# An antibody Fv against a bacterial helix-turn-helix protein

The surface this antibody covers on its target, a bacterial helix-turn-helix protein, consists of several helix faces and two short loops, with charged side chains scattered among hydrophobic ones.

Target sequence: MTIPAHRIAFGERLRTLRRELGWSSQEAFAHHVGLDRTYISGLERGSRNPTLDVIVKLAHGLDVKPAELLSTIY

Starting Fv: VH: EVQLQESGPGLVKPSETLSLTCTVSGFSVSSRSVSWVRQPPGKGLEWLGVMPALGNPFYNSVFKSRLTISKDNSKNQVSLKLSSVTAADTAVYYCARLNTYDPDDVYWGQGTLVTVSS VL: DIVLTQSPDSLAVSLGERATINCRASESLDDDGYSFAHWFQQKPGQPPKLLIYRTSNRASGIPDRFSGSGSRTDFTLTISSLQAEDVAVYYCHQNYAMIHTFGGGTKVEIK

Co-folded model of the target and the binder:
């Protein structure tokens, strides 16, 4: 089963930003944003398709603009 | 244009509560964090805490027992309360946007001096 | 909270000469190649200004004479050729996981 390239790109970008902003643990970040760790893991692997509201929540938790999470999708 | 402006009483009596408000324009406190930082006269910067967009504040552990940071999204304001003040709490108080991931998203208010004196 | 220790506390340097400021962190400020270490400049009577972010990147409008380096727990700010307008206090700063700290500051003066 092939994961879409844009989901892979989003997931890698989320992982990069999470770590760059000091959230080395998926568990700690999930607690911070009010989502399940397994959902965060799924997003980072590209196995989940986040809603716009989830993208905005993640960006608010990271303290970045939502556009930063989408910046590697072409 | 982004602006942060501190306001509140410049003089507070010992043992009372210091209370300040940061009024923000140019971004929404519902989507971006705001920090409080202070600087005692002739001394260094002390970070006090942050109000994240999601609303659960983080505090410097030294001040946590006396410190409350709150916000009002509808007024675009972040507030600071520091209880049981002493002369050691005399400082210039800043509110600041300290997101160093984006260097163009770092802003400081001009600061307000609060003196703790009888 | 992560403690940042700056050295020296003050530094007097002749115009045109090099100034070097060190910052040591109680925990690593690097994670997988990304840095949480930053530098602020504060001139007398002004709020602080971002100088260097993520170890070595100059903020907008910061002259080339300012450079940052380091990794993990040891970081350095260098002013390659000190100018009169560089008289200020310099602070290292970290912002790991929403908790920020500042170093104690280093006052740079003209000798």
């Amino acid at each position: 089963m092939t994961i879409p390239a844009h989901r892979i790109a989003f997931g890698e970008r989320l992982r990069t930003l999470r770590r760059e902003l000091g959230w080395s643990s998926q568990e700690a970040f999930a607690h911070h944003v009010g989502l399940d760790r397994t959902y965060i893991s799924g997003l980072e692997r590209g196995s989940r398709n986040p809603t716009l509201d989830v993208i905005v929540k993640l960006a608010h938790g990271l303290d970045v603009k939502p556009a930063e999470l989408l910046s590697t999708i072409y | 244009e982004v602006q942060l402006q501190e306001s509140g009483p410049g003089l507070v009596k010992p043992s009372e509560t210091l209370s300040l408000t940061c009024t923000v324009s140019g971004f929404s406190v519902s989507s971006r964090s705001v920090s409080w930082v202070r600087q005692p006269p002739g001394k260094g910067l002390e970070w006090l805490g942050v109000m994240p967009a999601l609303g659960n504040p983080f505090y410097n552990s030294v001040f946590k027992s006396r410190l409350t940071i709150s916000k009002d999204n509808s007024k675009n304001q972040v507030s600071l309360k520091l209880s049981s003040v002493t002369a050691a709490d005399t400082a210039v108080y800043y509110c600041a946007r300290l997101n160093t991931y984006d260097p163009d998203d770092v802003y400081w208010g001009q600061g307000t001096l609060v003196t703790v004196s009888s | 909270d992560i403690v940042l220790t700056q050295s020296p506390d003050s530094l007097a340097v002749s115009l045109g000469e090099r100034a070097t400021i060190n910052c040591r962190a109680s925990e690593s400020l690097d994670d997988d190649g990304y840095s949480f270490a930053h530098w602020f400049q504060q001139k007398p009577g002004q709020p602080p200004k971002l100088l260097i972010y993520r170890t070595s990147n100059r903020a907008s409008g910061i002259p080339d004479r300012f450079s940052g380096s380091g990794s993990r727990t040891d970081f350095t700010l260098t002013i390659s050729s000190l100018q009169a307008e560089d008289v200020a206090v310099y602070y290292c700063h970290q912002n790991y996981a929403m908790i920020h700290t500042f170093g104690g500051g280093t006052k740079v003066e003209i000798k």

Antibody residues are labelled heavy or light, and unlabelled residues belong to the target. Numbering runs sequentially along each chain and follows no antibody scheme. At the outset, the light chain lies along R19 to S24, while the heavy chain covers H32, H60, D63 and their surroundings.

All structures and outcomes here come from computation, and none is measured. Each candidate is built on, and compared with, the best design so far, called the incumbent.

## 1. Light Y34H and light F36M

In CDR-L1, light Y34 rests against E20, and light F36 spans R19 to G22. For binding to the target, the pair is predicted to be strongly detrimental, and the incumbent stays. No reliable pose emerges, perhaps because this stretch needs broad aromatic cover.

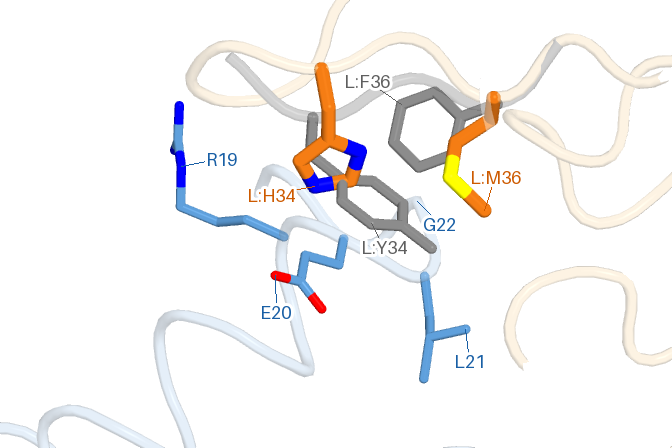
Light F36M and Y34H are overlaid on the earlier pose by R19 to G22, with old side chains gray, new ones orange and target residues blue. These views use one predicted model apiece and draw its polar contacts as dashes; the discussion ignores those that don't recur across predictions.

## 2. Heavy S31V and light F36M

Heavy S31, in CDR-H1, touches H60, while light F36 covers R19 to G22. Predicted affinity goes down sharply, and both changes are dropped. The complex cannot be modelled confidently. Light F36M, shared with the previous candidate, is the natural suspect.

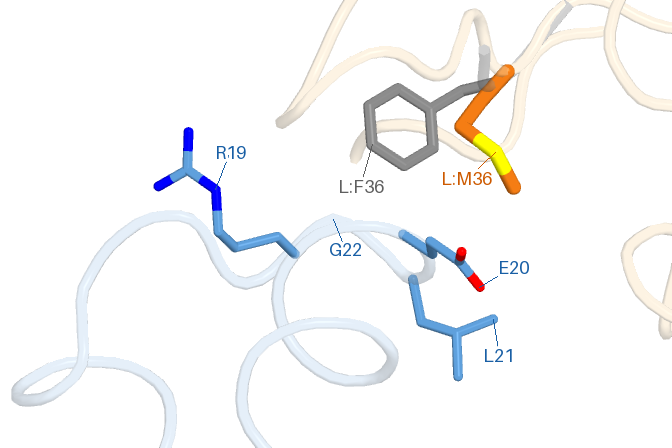
Light F36M is placed on the earlier pose beside R19 to G22.

## 3. Heavy N99F and light D30E

Heavy N99, in CDR-H3, hydrogen-bonds to the D63 backbone; light D30 has no stable contact. Taken together, the changes appear to favor binding in the model, and this becomes the incumbent. Neither new residue touches the target consistently, so the contacts leave the gain unexplained.

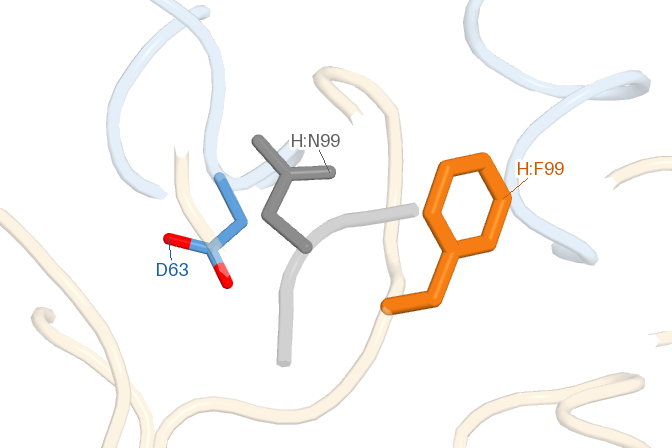
Heavy N99F is shown with D63.

## 4. Heavy F58Y

Heavy F58, in CDR-H2, lies against W23 and H32. The expectation is that this change strengthens binding, and it is kept. Tyrosine gives up W23 but stays against H32 and hydrogen-bonds to it. The added hydroxyl probably earns the gain, since histidine offers both a flat ring and polar nitrogens.

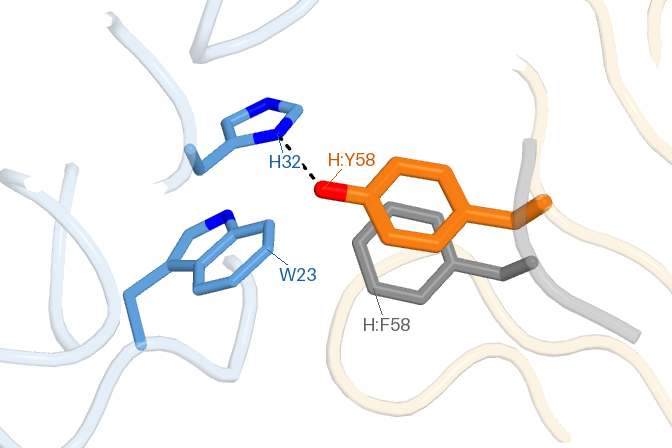
Heavy F58Y appears beside W23 and H32.

## 5. Heavy R32Y and light F36Y

Heavy R32 sits near the like-charged K65, and light F36 contacts E20, L21 and G22. The substitutions greatly reduce predicted affinity and are discarded. No dependable pose is found. Any relief of repulsion may be outweighed by a hydroxyl that fits poorly at light 36.

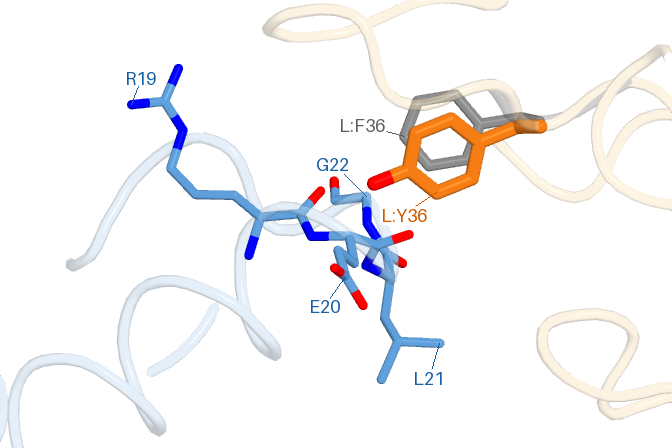
Light F36Y is overlaid on the earlier pose near R19 to G22.

## 6. Heavy S33N and heavy T100R

Heavy S33 hydrogen-bonds to D63 through both backbone and side chain, and heavy T100 leans on the same aspartate. For predicted binding, the pair is highly detrimental, so the incumbent stands. The pose is uncertain. Larger side chains may crowd D63, despite arginine's complementary charge.

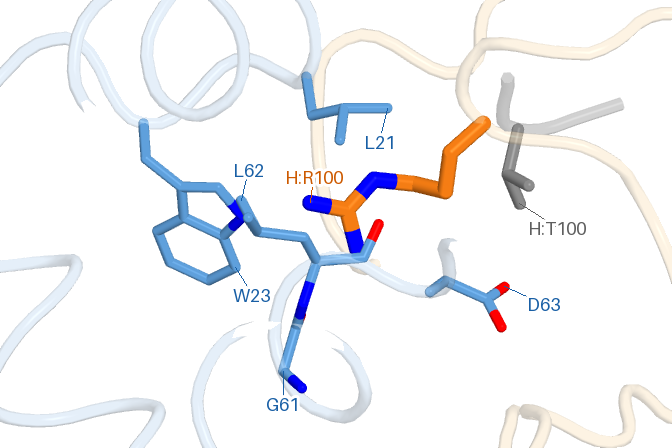
Heavy T100R is set on the earlier pose near L21, W23 and D63.

## 7. Heavy T100S and light Y96R

Heavy T100 touches D63, while light Y96, in CDR-L3, hydrogen-bonds to S24 and the G22 backbone. Predicted affinity goes up, and both changes carry forward. Serine still meets D63, and arginine rests on G22 without those hydrogen bonds. Elsewhere, heavy R32 gains contact with K65 and light M98 leaves H32. A smaller residue may fit better by D63, but neither change is tested alone.

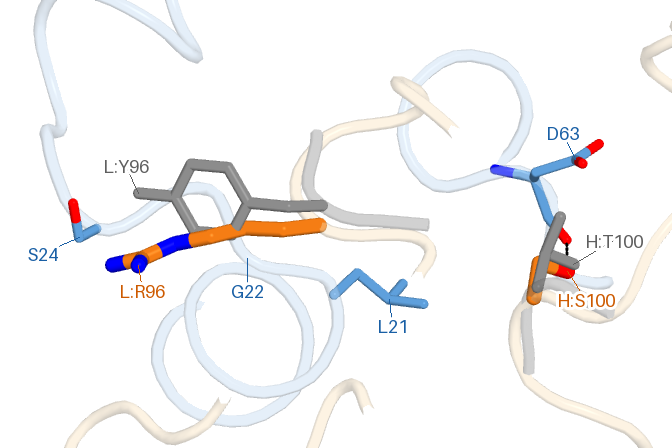
Light Y96R and heavy T100S appear with G22, S24 and D63.

## 8. Heavy Y101R, light R54K and light N95Q

Heavy Y101 hydrogen-bonds to R13 and E68 and lies against L17, E20 and V64. Light R54, in CDR-L2, forms a salt bridge with E20, and light N95 grazes L21. Together, the changes appear roughly binding-neutral in the model and are not adopted.

Both light positions keep their contacts. Heavy R101 forms salt bridges with E20 and E68 but loses V64 and sits near positive R13, so gains and costs plausibly cancel.

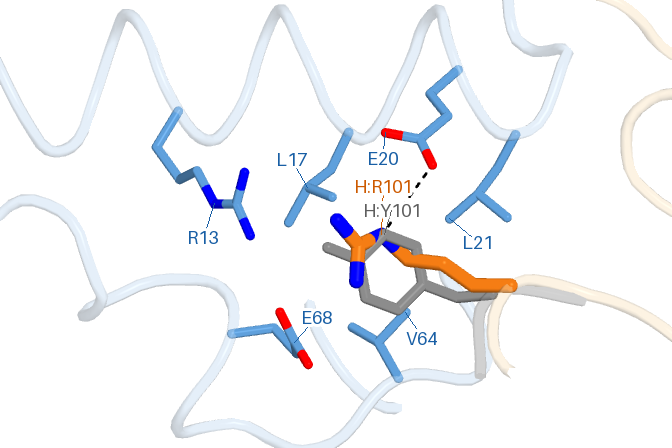
Heavy Y101R is shown among R13, L17, E20, V64 and E68.

## 9. Light F36M, light R54K and light A97L

Light F36 covers L21 and G22, light R54 pairs with E20, and light A97 touches W23 and shares a backbone hydrogen bond with L21. The expectation is that this set weakens binding greatly; the incumbent remains.

Lysine and leucine preserve their predecessors' contacts, with leucine adding G22, whereas methionine shifts to E20. Losing the ring over L21 and G22 is a plausible cause, although heavy-chain contacts also move.

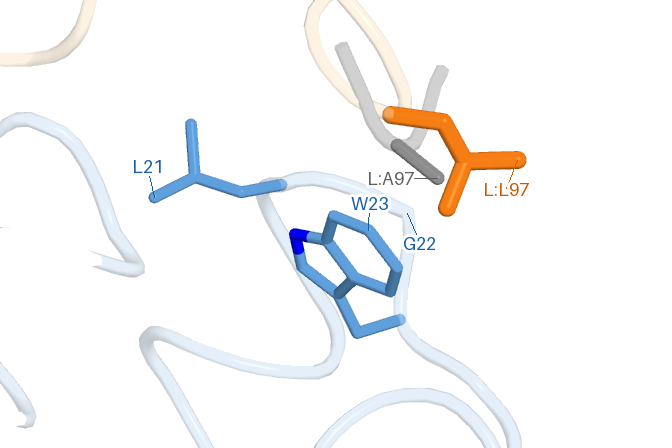
Light A97L appears with L21, G22 and W23.

## 10. Heavy L54R, light D32N and light N95D

Heavy L54 nestles against V33, H60 and G61, light D32 forms a salt bridge with R19, and light N95 brushes L21. The substitutions sharply reduce computed affinity and are dropped. No trustworthy pose results. Placing charges near nonpolar V33 and L21 while removing a salt bridge could all contribute.

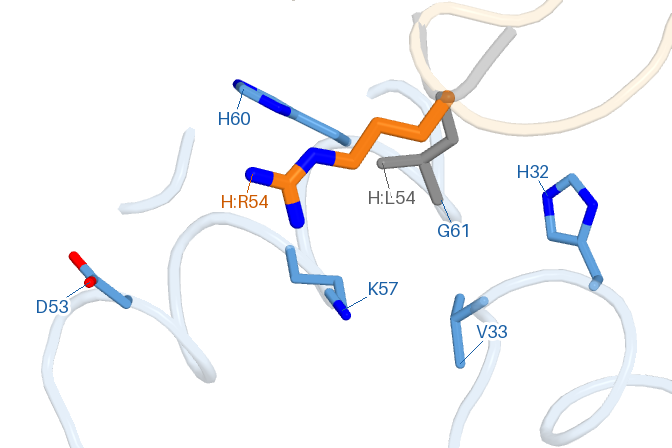
Heavy L54R is overlaid on the earlier pose by V33, K57, H60 and G61.

## 11. Heavy R32E and light F36N

Heavy R32 touches K65, and light F36 covers L21 and G22. For modelled binding, the pair is severely detrimental, leaving the incumbent in place. The binding geometry is unresolved. Glutamate might attract K65, but a small polar amide probably replaces phenylalanine poorly.

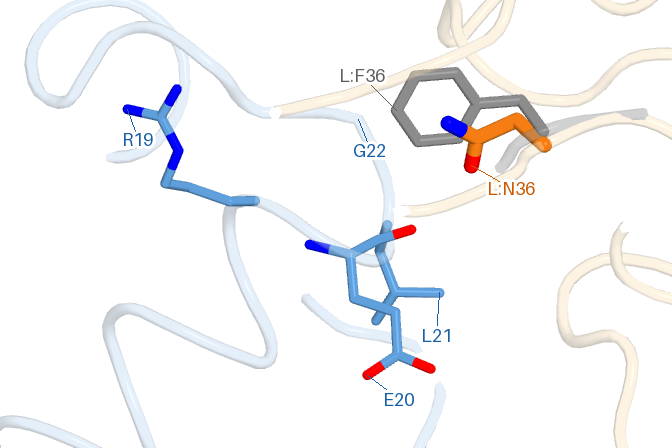
Light F36N is placed on the earlier pose along R19 to G22.

## 12. Heavy A53D, light D32Y and light Y34D

Heavy A53 touches H60, light D32 pairs with R19, and light Y34 lies across T16, R19 and E20. Predicted affinity falls steeply, and nothing is kept. Without a reliable pose, the reasons are tentative: the salt bridge is forfeited, and light D34 may repel E20.

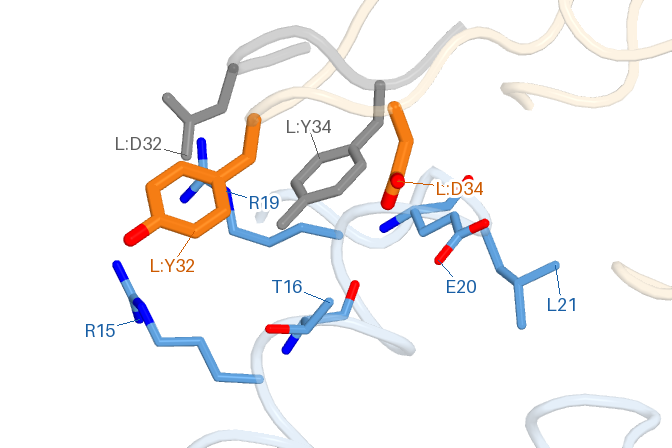
Light Y34D and D32Y are set on the earlier pose near T16, R19 and E20.

## 13. Heavy S31Y

Heavy S31 rests on H60. Taken on its own, the change appears about binding-neutral in the prediction, so serine stays. Tyrosine also rests on H60, while heavy R32 loses K65. The position seems to have room for a ring but little use for one.

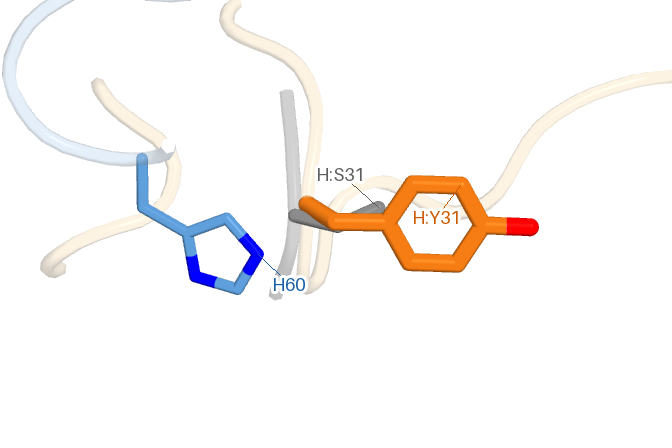
Heavy S31Y is shown beside H60.

## 14. Heavy S100F and light M98L

Heavy S100 contacts D63, and light M98 contacts W23 and D63. The pair is expected to weaken binding greatly and is discarded. No convincing pose forms. As with arginine earlier, bulk at heavy 100 may crowd D63, though branched leucine could also fit less well than flexible methionine.

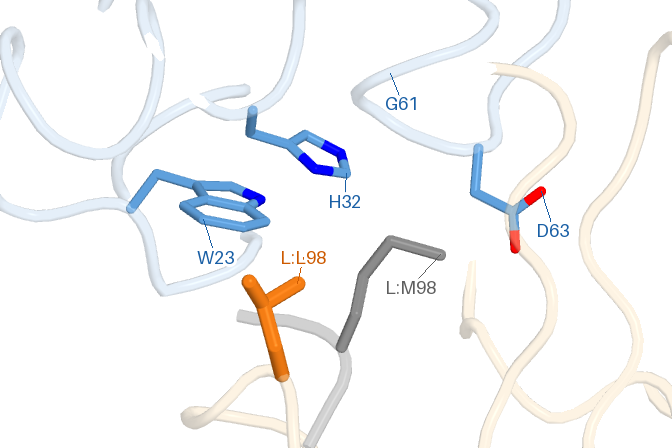
Light M98L is overlaid on the earlier pose among W23, H32, G61 and D63.

## 15. Heavy Y58E and light R96I

Heavy Y58 lies against H32 and hydrogen-bonds to it; light R96 touches G22. The substitutions reduce predicted affinity, and the incumbent holds. Isoleucine retains G22, but glutamate makes no lasting contact, and heavy S100 loses D63. Abandoning H32 is the likeliest cost.

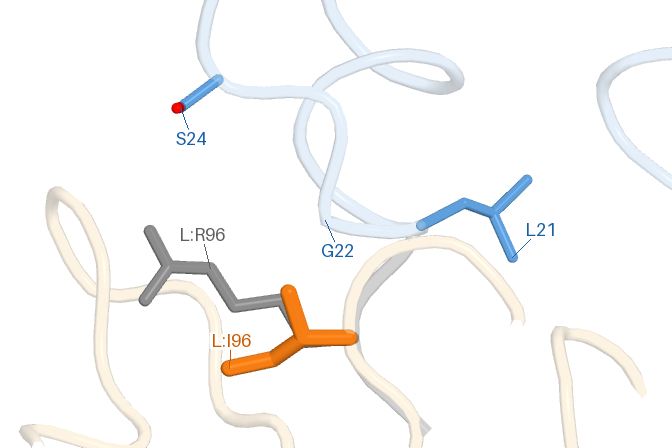
Light R96I appears with L21, G22 and S24.

## 16. Heavy V29L, light L29F and light G33E

None of these CDR-H1 and CDR-L1 residues touches the target consistently. For binding, the set is predicted to be beneficial, and it joins the incumbent.

Of the three, only light F29 reaches the target, at G22. Heavy R32 trades K65 for a salt bridge with D63, and the heavy S30 backbone hydrogen-bonds to H60, although light D32 loses its bridge to R19. The gain may come partly from the loops settling differently.

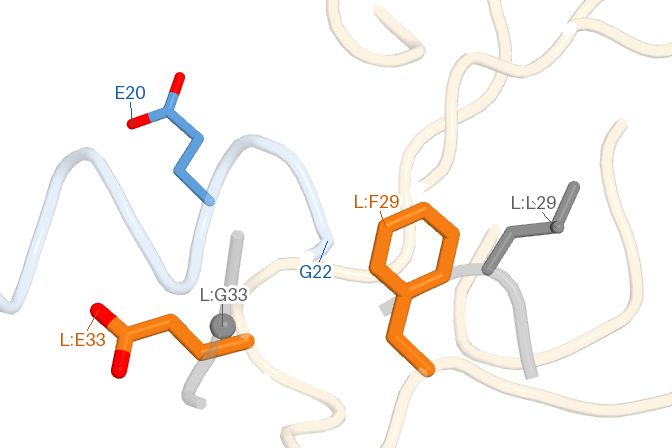
Light L29F and G33E appear with E20 and G22, the old binder overlaid on the new pose.

## 17. Light D31R and light A97G

Light D31 forms a salt bridge with R19, while light A97 touches W23 and hydrogen-bonds to the L21 backbone. Predicted affinity goes down, and neither change is kept. Arginine only skims R19, glycine leaves W23 and moves its backbone bond to G22, and heavy R32 loses its bridge to D63. Charge repulsion and a looser loop are plausible causes.

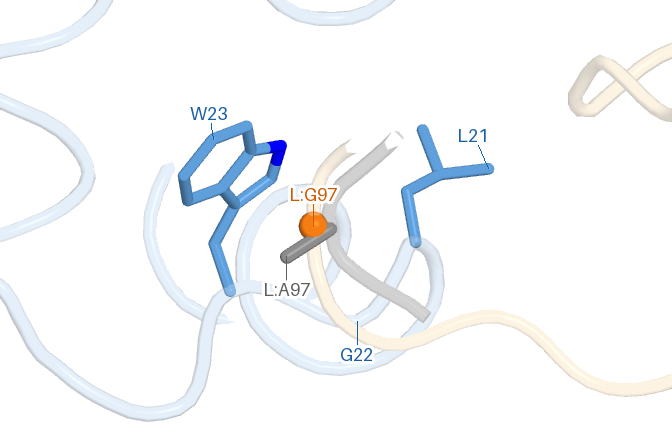
Light A97G is shown with L21, G22 and W23.

## The resulting design

Candidate 16 is the best overall, with a confidently modelled interface and far better predicted binding than the start. It carries heavy V29L, F58Y, N99F and T100S, plus light L29F, D30E, G33E and Y96R.

Final Fv: VH: EVQLQESGPGLVKPSETLSLTCTVSGFSLSSRSVSWVRQPPGKGLEWLGVMPALGNPYYNSVFKSRLTISKDNSKNQVSLKLSSVTAADTAVYYCARLFSYDPDDVYWGQGTLVTVSS VL: DIVLTQSPDSLAVSLGERATINCRASESFEDDEYSFAHWFQQKPGQPPKLLIYRTSNRASGIPDRFSGSGSRTDFTLTISSLQAEDVAVYYCHQNRAMIHTFGGGTKVEIK

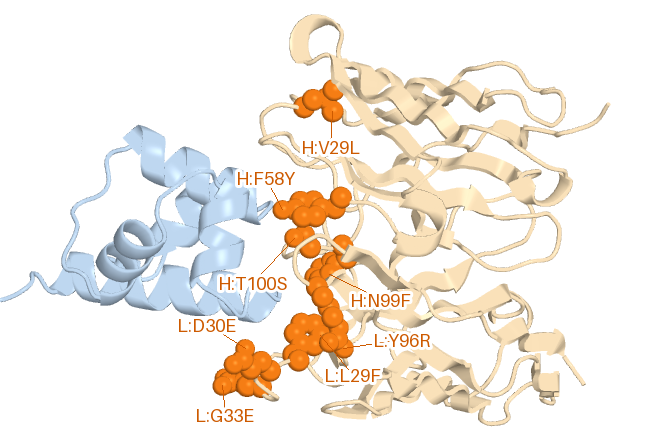
The whole final complex shows the target in pale blue, the binder in pale orange and side chains that differ from the start as orange spheres.

## What this target wants

On the heavy chain, the predictions favor small polar residues at 33 and 100 around D63, with heavy R32 supplying an opposite charge. Heavy 58 prefers tyrosine against H32, the only gain traced to a single change. Heavy L54 provides nonpolar cover for V33 and G61, while heavy Y101 combines packing on L17 and V64 with a hydrogen bond to R13.

On the light chain, the favored design keeps aromatic rings at 29, 34 and 36 along T16 to G22, an acid at 31 facing R19, and a base at 54 facing E20. Light A97 holds the L21 backbone and, with light M98, covers W23.

The predictions argue against replacing light F36, enlarging heavy 100, charging heavy 54 or 58, and removing the acids near R19. Each warning rests on combined changes, with the most consistent evidence at light F36.